What the Dehalococcoides HicB antitoxin surface asks of a helical minibinder

This site poses a mixed chemical problem. Part of it is a target helix region where greasy residues (Leu50, Leu55, Val58, Phe64) sit among charged ones (Glu60, Arg63, Glu67), with His51 and Thr54 between them. Beside that runs a strand, Gly29 to Gly34, that offers small side chains, exposed backbone and one aromatic, Tyr33. A binder therefore has to bury some grease, pair its charges and satisfy a polar strand edge all at once.

The target is the HicB family antitoxin of a type II toxin-antitoxin system from Dehalococcoides mccartyi; such antitoxins neutralize a partner toxin. Every structure and outcome below was computed by a prediction model, not measured, and real binding may differ.

Target sequence: MKDPVMYITLTHKIHKEGRLWVGICEELGTSAYGRTVDEVEEQLTEAVCLHLNTLEDVQESERFFKENNIVLHHIKPRQEKVSITVDEASDGATFFRPYVQSIPVFAGC

The binder was a 73-residue helical minibinder. Its helix 2 lay near His51, Thr54 and Arg63, while helix 3 ran along the strand. Each round was judged against the current lead, which at the outset was this design.

Starting binder sequence: MDEKLRLVYELAKRYGNEPLAAFAVGLAKSLRRGEDERAEREFRRLFEAQARRSYRSPSSFEELVRRIRRILS

The opening round tried Ala49→Leu. Ala49, on helix 3 of the binder, rested against the target's Ser31, Ala32 and Tyr33. This substitution may render the binder less potent at binding the target than the current lead, so the starting design was kept. Leu49 still touched the same strand residues, but binder Arg45 lost its hydrogen bond to the backbone of Tyr33 and its salt bridge with Glu39, and binder Glu48 lost its hydrogen bond to Tyr33. The larger side chain probably crowded out those polar partners.

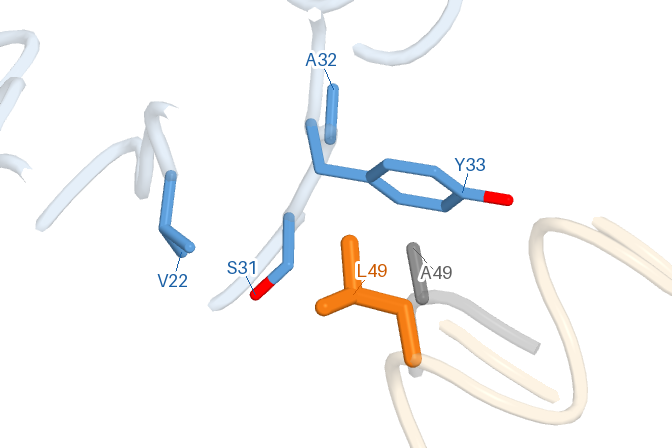
Close-up of Ala49→Leu, with the old side chain in gray, the new one in orange and target residues Val22, Ser31, Ala32 and Tyr33 in blue. The close-ups each come from a single predicted structure, whose polar contacts are dashed; some don't hold up in repeat predictions, and the text doesn't count them.

Next came Ala22→Lys. Ala22 sat on helix 2, a small residue against His51 and Thr54 of the target. The predicted outcome of this substitution was a large loss of binding to the target, and the lead did not change. The model could no longer place the binder with confidence, so there are no new contacts to read. A long, charged side chain was likely a poor replacement for a small one at this close-packed spot.

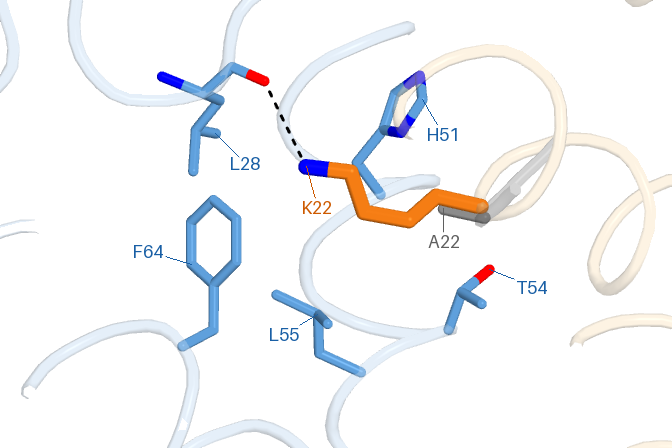
Close-up of Ala22→Lys, with target residues Leu28, His51, Thr54, Leu55 and Phe64.

The following round paired Pro19→Glu + Glu48→Leu. Pro19, near the start of helix 2, packed on Gly29, Thr30 and His51; Glu48, on helix 3, hydrogen-bonded to Tyr33. The likely effect of the pair was that binding got much weaker, and the lead stayed put. Neither new residue had a trustworthy position. Leu48 could not have kept a side-chain hydrogen bond to Tyr33, but the round doesn't show which substitution did the damage.

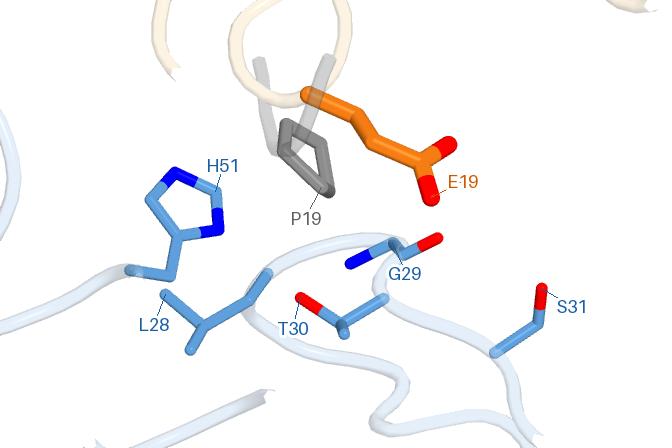
Close-up of Pro19→Glu, with target residues Leu28, Gly29, Thr30, Ser31 and His51.

Leu46→Ile was a subtler swap. Leu46, on helix 3, packed against the target's Ala47. Ile46 may render the binder less potent at binding the target, and it was not carried forward. It held no steady contact with the target, while binder Phe43 lost its packing on Leu50 and Arg45 its packing on Tyr33. Leucine and isoleucine are equally greasy, so the difference probably lay in shape.

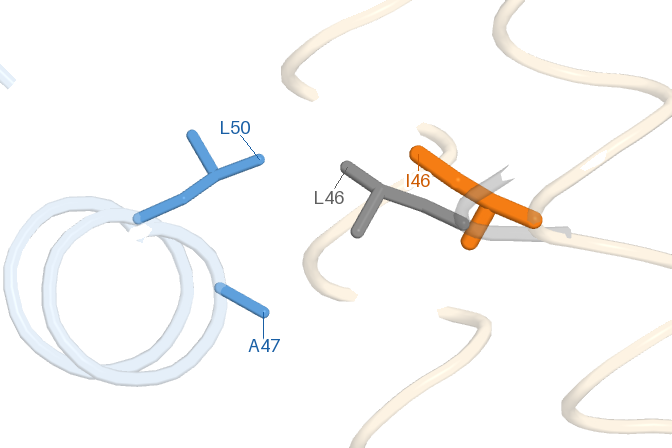
Close-up of Leu46→Ile, with target residues Ala47 and Leu50.

Then position 22 came up again, as Ala22→Ser. The alanine there, as before, touched only His51 and Thr54. The predicted outcome was a gain in binding to the target, and the serine version became the current lead. Ser22 kept the packing and added a hydrogen bond to His51, while binder Tyr9 now packed on Thr54. There were costs: Tyr9 lost its hydrogen bond to Arg63, Phe23 its contact with Thr30, and Arg45 its salt bridge with Glu39. A plausible reason for the gain is that serine is small enough to fit and polar enough to pair with the histidine.

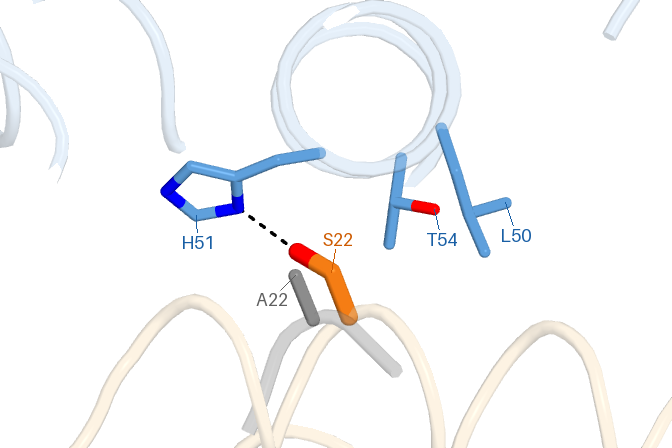
Close-up of Ala22→Ser, with target residues Leu50, His51 and Thr54.

With Ser22 in place, a round combined Lys13→Phe + Arg45→Lys. Lys13, on helix 1, sat near the target's Arg63, a like charge; Arg45 was now packing on Gln43. The likely effect was that binding got much weaker, so the lead was unchanged. The model lost confidence in the complex, and the two substitutions can't be separated here. Removing an apparent charge clash at position 13 did not rescue the pair.

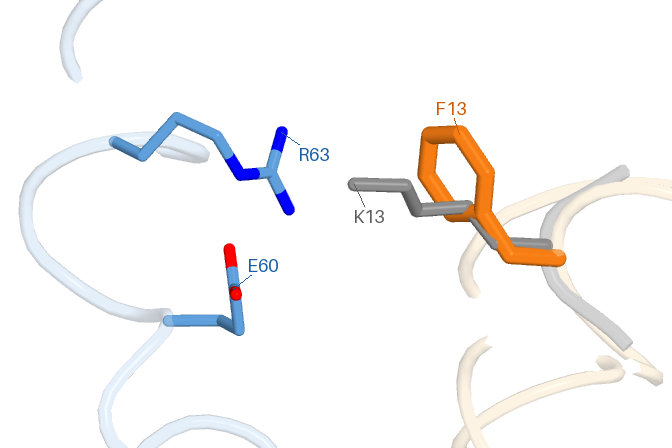
Close-up of Lys13→Phe, the variant laid onto the earlier design's pose, with target residues Glu60 and Arg63.

Arg53→Gly tested the far side of helix 3, where Arg53 made only glancing contact with Ile24 and Ser31. This substitution may render the binder equally potent at binding the target, and the lead was retained. Gly53 had no lasting contact. The arginine had contributed little to begin with, which probably explains why its loss hardly mattered.

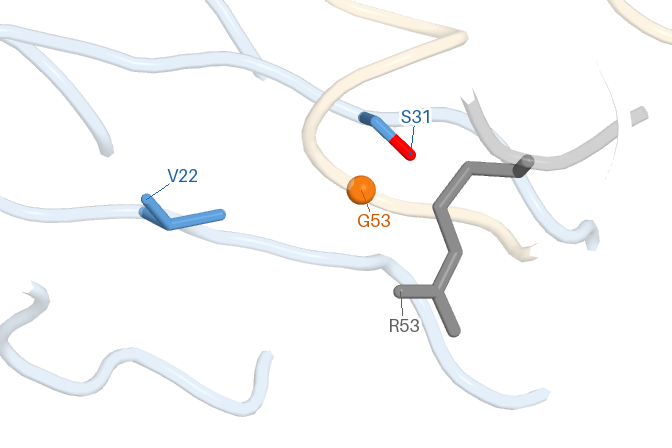
Close-up of Arg53→Gly, the old binder laid onto the new pose, with target residues Val22 and Ser31.

The next pair was Glu10→Ile + Glu18→Asp. Glu10, on helix 1, faced the like charge of Glu60. Glu18, at the start of helix 2, formed a salt bridge with Arg63 and packed on Phe64, though it also sat near Glu67. The predicted outcome was no real change in binding to the target, and the lead stood. Asp18 reproduced the old contacts, Ile10 found no steady partner, and Lys13 now packed on Arg63. Both acids can evidently serve the salt bridge in the model.

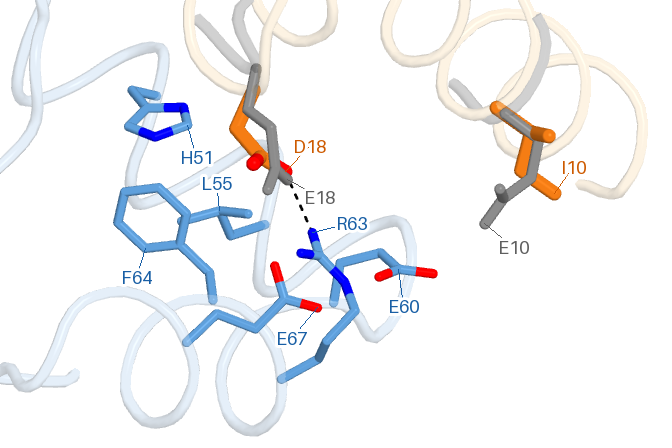
Close-up of Glu18→Asp and Glu10→Ile, with target residues His51, Leu55, Glu60, Arg63, Phe64 and Glu67.

Pro19→Gln returned to the proline packed on Gly29, Thr30 and His51, this time alone. Its likely effect was that binding got neither stronger nor weaker, so the lead kept its proline. Gln19 packed on Thr30 and hydrogen-bonded to Ser31, both side chain and backbone, and Arg53 gained a hydrogen bond to Tyr33. Against that, Gln50 lost its hydrogen bonds to the backbone of Gly29 and Ser31, and Phe23 its contact with Ala47. The new polar contacts seem to have been paid for by the lost ones.

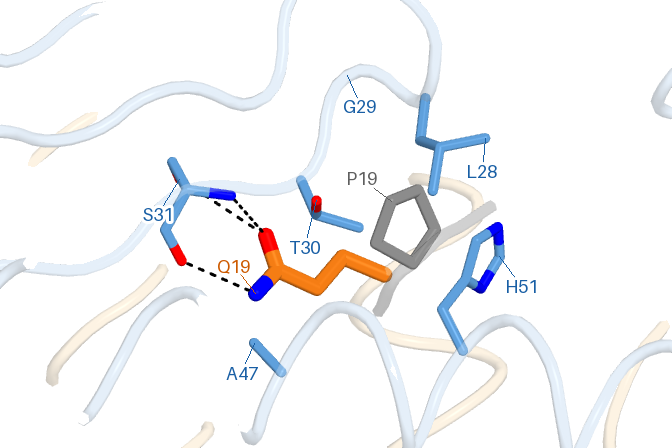
Close-up of Pro19→Gln, with target residues Leu28, Gly29, Thr30, Ser31, Ala47 and His51.

Ala49→Ser + Gln50→Arg changed two neighbors on helix 3. Ala49 packed on Ala32 and Tyr33, and Gln50 hydrogen-bonded to the backbone of Gly29 and Ser31. Together they may render the binder less potent at binding the target, and they were dropped. Ser49 touched only Tyr33, while Arg50 packed on Ser31 without the hydrogen bonds. Losing those bonds is a likely contributor, but the round cannot assign blame.

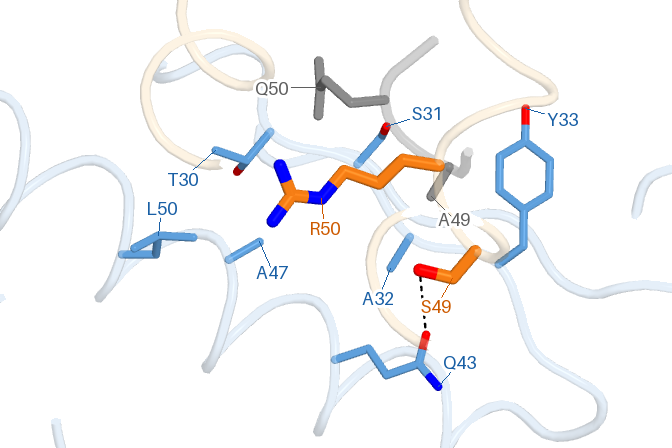
Close-up of Gln50→Arg and Ala49→Ser, with target residues Thr30, Ser31, Ala32, Tyr33, Gln43, Ala47 and Leu50.

Glu18→Thr asked whether the charge at position 18 matters, since Glu18 paired with Arg63 and packed on Phe64. The predicted outcome was a loss of binding to the target, and the glutamate stayed. Thr18 packed on His51 and Phe64 but had no salt bridge, and Tyr9 lost its contact with Thr54. Threonine carries no charge to offer Arg63, which is the likeliest reason.

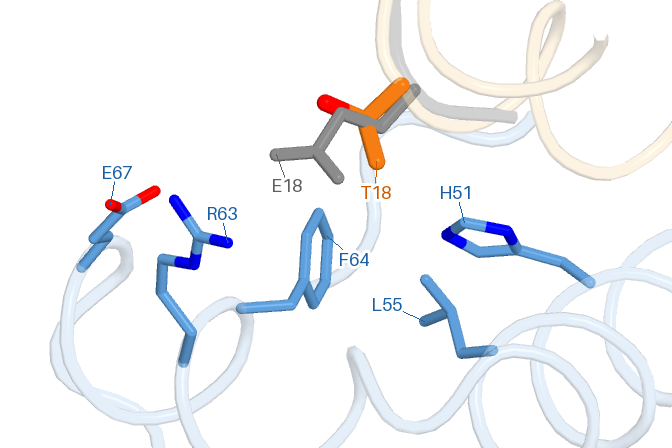
Close-up of Glu18→Thr, with target residues His51, Leu55, Arg63, Phe64 and Glu67.

Lys13→Arg + Arg45→Leu came next. Lys13 was still near Arg63, and Arg45 still packed on Gln43. The likely effect was that binding got neither stronger nor weaker, leaving the lead as it was. Arg13 packed on Arg63 despite the like charge and formed a salt bridge with Glu67, whereas Leu45 had no steady contact. A gain at one position may have offset a loss at the other, though the pair can't prove it.

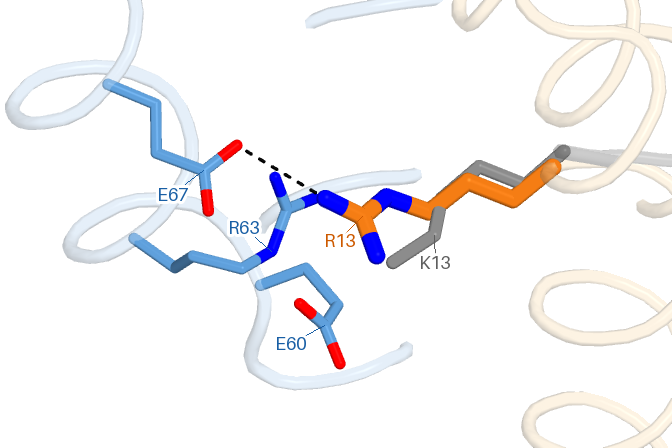
Close-up of Lys13→Arg, with target residues Glu60, Arg63 and Glu67.

Arg6→Ala + Gln50→Glu touched two polar anchors. Arg6, on helix 1, hydrogen-bonded to the backbone of Val58 and formed a salt bridge with Glu60; Gln50 held the backbone of Gly29 and Ser31. The pair may render the binder far less potent at binding the target, and it was rejected. No reliable pose emerged. Alanine cannot make the salt bridge Arg6 made, but the share owed to each substitution is unknown.

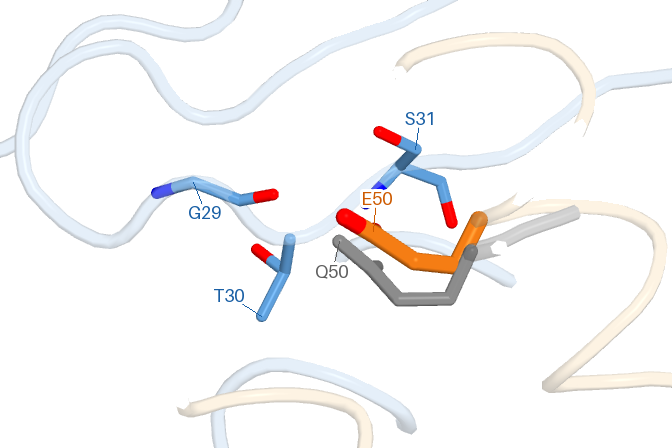
Close-up of Gln50→Glu, the variant laid onto the earlier design's pose, with target residues Gly29, Thr30 and Ser31.

Ser22→Pro + Gln50→Arg put a proline into helix 2 where Ser22 hydrogen-bonded to His51 and packed on it and Thr54, and again replaced Gln50 with its strand-backbone bonds. The predicted outcome was a large loss of binding to the target; the lead held. Pro22 packed on Leu50, His51 and Thr54 but lost the hydrogen bond. Arg50 packed on Ser31 and bonded to its backbone, and the backbone of Ala49 hydrogen-bonded to Tyr33. Elsewhere, Arg6 lost its bond to the Val58 backbone, Pro19 its contact with Thr30, and Glu18 was no longer near Glu67. Those changes look modest for so large a drop; proline's poor fit within helices may be part of it.

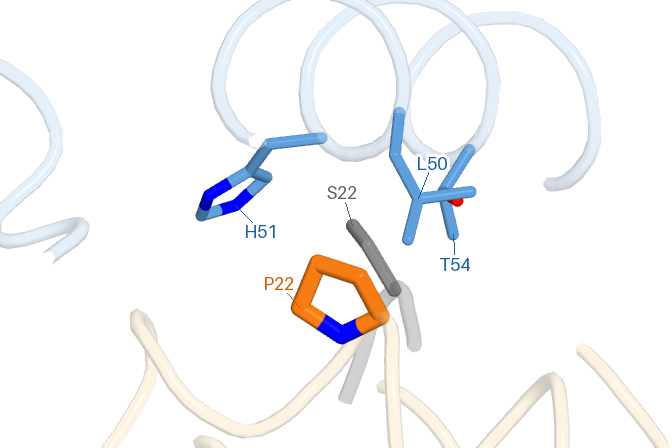
Close-up of Ser22→Pro, with target residues Leu50, His51 and Thr54.

Lys13→Tyr isolated an aromatic at position 13, in place of the lysine near Arg63. Its likely effect was that binding got much weaker, and the lysine remained in the lead. Tyr13 packed on Thr54, the whole binder shifted on the target, and Glu10 moved away from Glu60. The bulky ring probably could not be accommodated without disturbing the original placement.

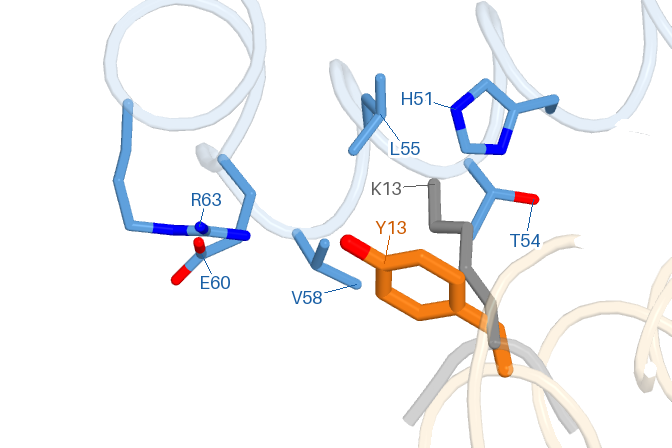
Close-up of Lys13→Tyr, the old binder laid onto the new pose, with target residues His51, Thr54, Leu55, Val58, Glu60 and Arg63.

Tyr9→Lys + Lys13→Ile altered helix 1 at two places. Tyr9 packed on Thr54 and Val58, and Lys13 sat by Arg63. The pair may render the binder much less potent at binding the target, so neither was adopted. The model gave no dependable placement. Losing the aromatic surface of Tyr9 is a reasonable suspect, but position 13 changed too.

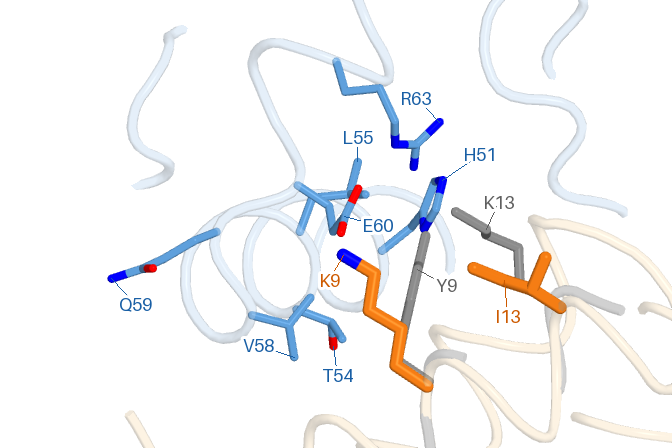
Close-up of Tyr9→Lys and Lys13→Ile, the variant laid onto the earlier design's pose, with target residues His51, Thr54, Leu55, Val58, Gln59, Glu60 and Arg63.

Glu18→Asp + Phe23→Leu brought back the aspartate with a new partner. Glu18 had its salt bridge with Arg63 and its packing on Phe64; Phe23, on helix 2, packed on Ala47 and Leu50. The predicted outcome was a gain in binding to the target, and the double variant became the current lead. Asp18 kept the glutamate's contacts, and Leu23 kept Leu50 but gave up Ala47. On helix 3, Arg45 regained its salt bridge with Glu39, Ala49 its packing on Ser31, and Arg53 packed on Ile24. The smaller Leu23 may have let helix 3 settle better, though the pair does not prove that.

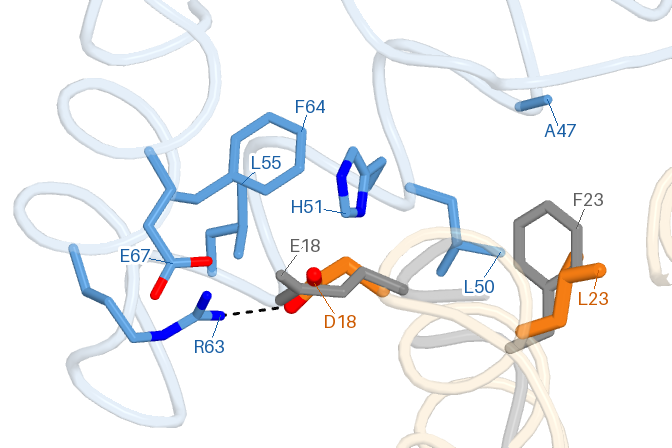
Close-up of Glu18→Asp and Phe23→Leu, with target residues Ala47, Leu50, His51, Leu55, Arg63, Phe64 and Glu67.

That was the last round, and its design finished as the overall best. It differs from the start by Glu18→Asp, Ala22→Ser and Phe23→Leu, and is predicted to bind far more strongly than the starting design.

Final binder sequence: MDEKLRLVYELAKRYGNDPLASLAVGLAKSLRRGEDERAEREFRRLFEAQARRSYRSPSSFEELVRRIRRILS

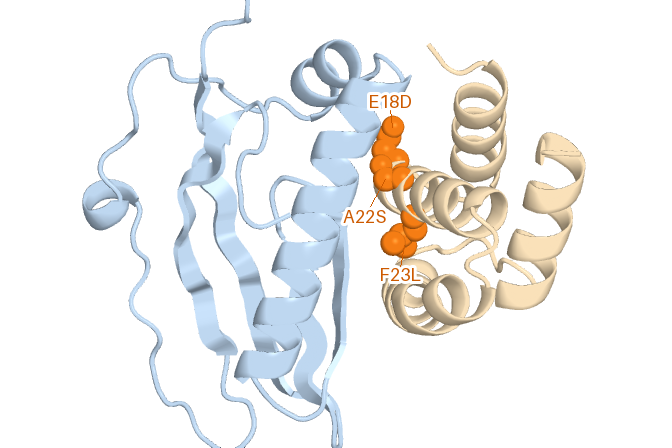
The whole final complex, with the target in pale blue, the binder in pale orange and the side chains that differ from the start as orange spheres.

So what do the predictions favor here? On helix 2, position 22 wants something small, and best of all a small polar serine that can pair with His51; lysine was strongly disfavored, and proline failed alongside another change. Position 18 wants an acid for Arg63, either Asp or Glu, since uncharged threonine did worse. Position 23 wants a greasy side chain over Leu50. Leucine appeared in the better design, but only together with Asp18. Position 19 accepts proline or glutamine, while glutamate was tried only in a failed pair.

On helix 1, keep Tyr9 against Thr54 and Val58, and a positive charge at position 13. Tyrosine alone was badly disfavored there, and Phe and Ile each failed in pairs. Arg6, bonded to Val58 and Glu60, also looks worth keeping, though it was tested only in a pair.

On helix 3, position 49 favors alanine against the strand, because leucine cost nearby polar contacts. Position 46 prefers leucine to isoleucine. Gln50 suits the strand backbone, and every design replacing it fared worse, always with a second change. Arg45 can reach Glu39 and Tyr33, yet leucine there was tolerated beside Arg13, so its value is less certain. Arg53 seems expendable. Lys29 with Asp57 and Arg52 with Glu17 are sensible charge pairs that were never tested.

The main things to avoid are bulk where helices pack closely, lost charge opposite Arg63, and the assumption that relieving a like-charge contact must help: changing Glu10 brought no clear benefit, and swapping Lys13 for tyrosine was predicted to hurt badly.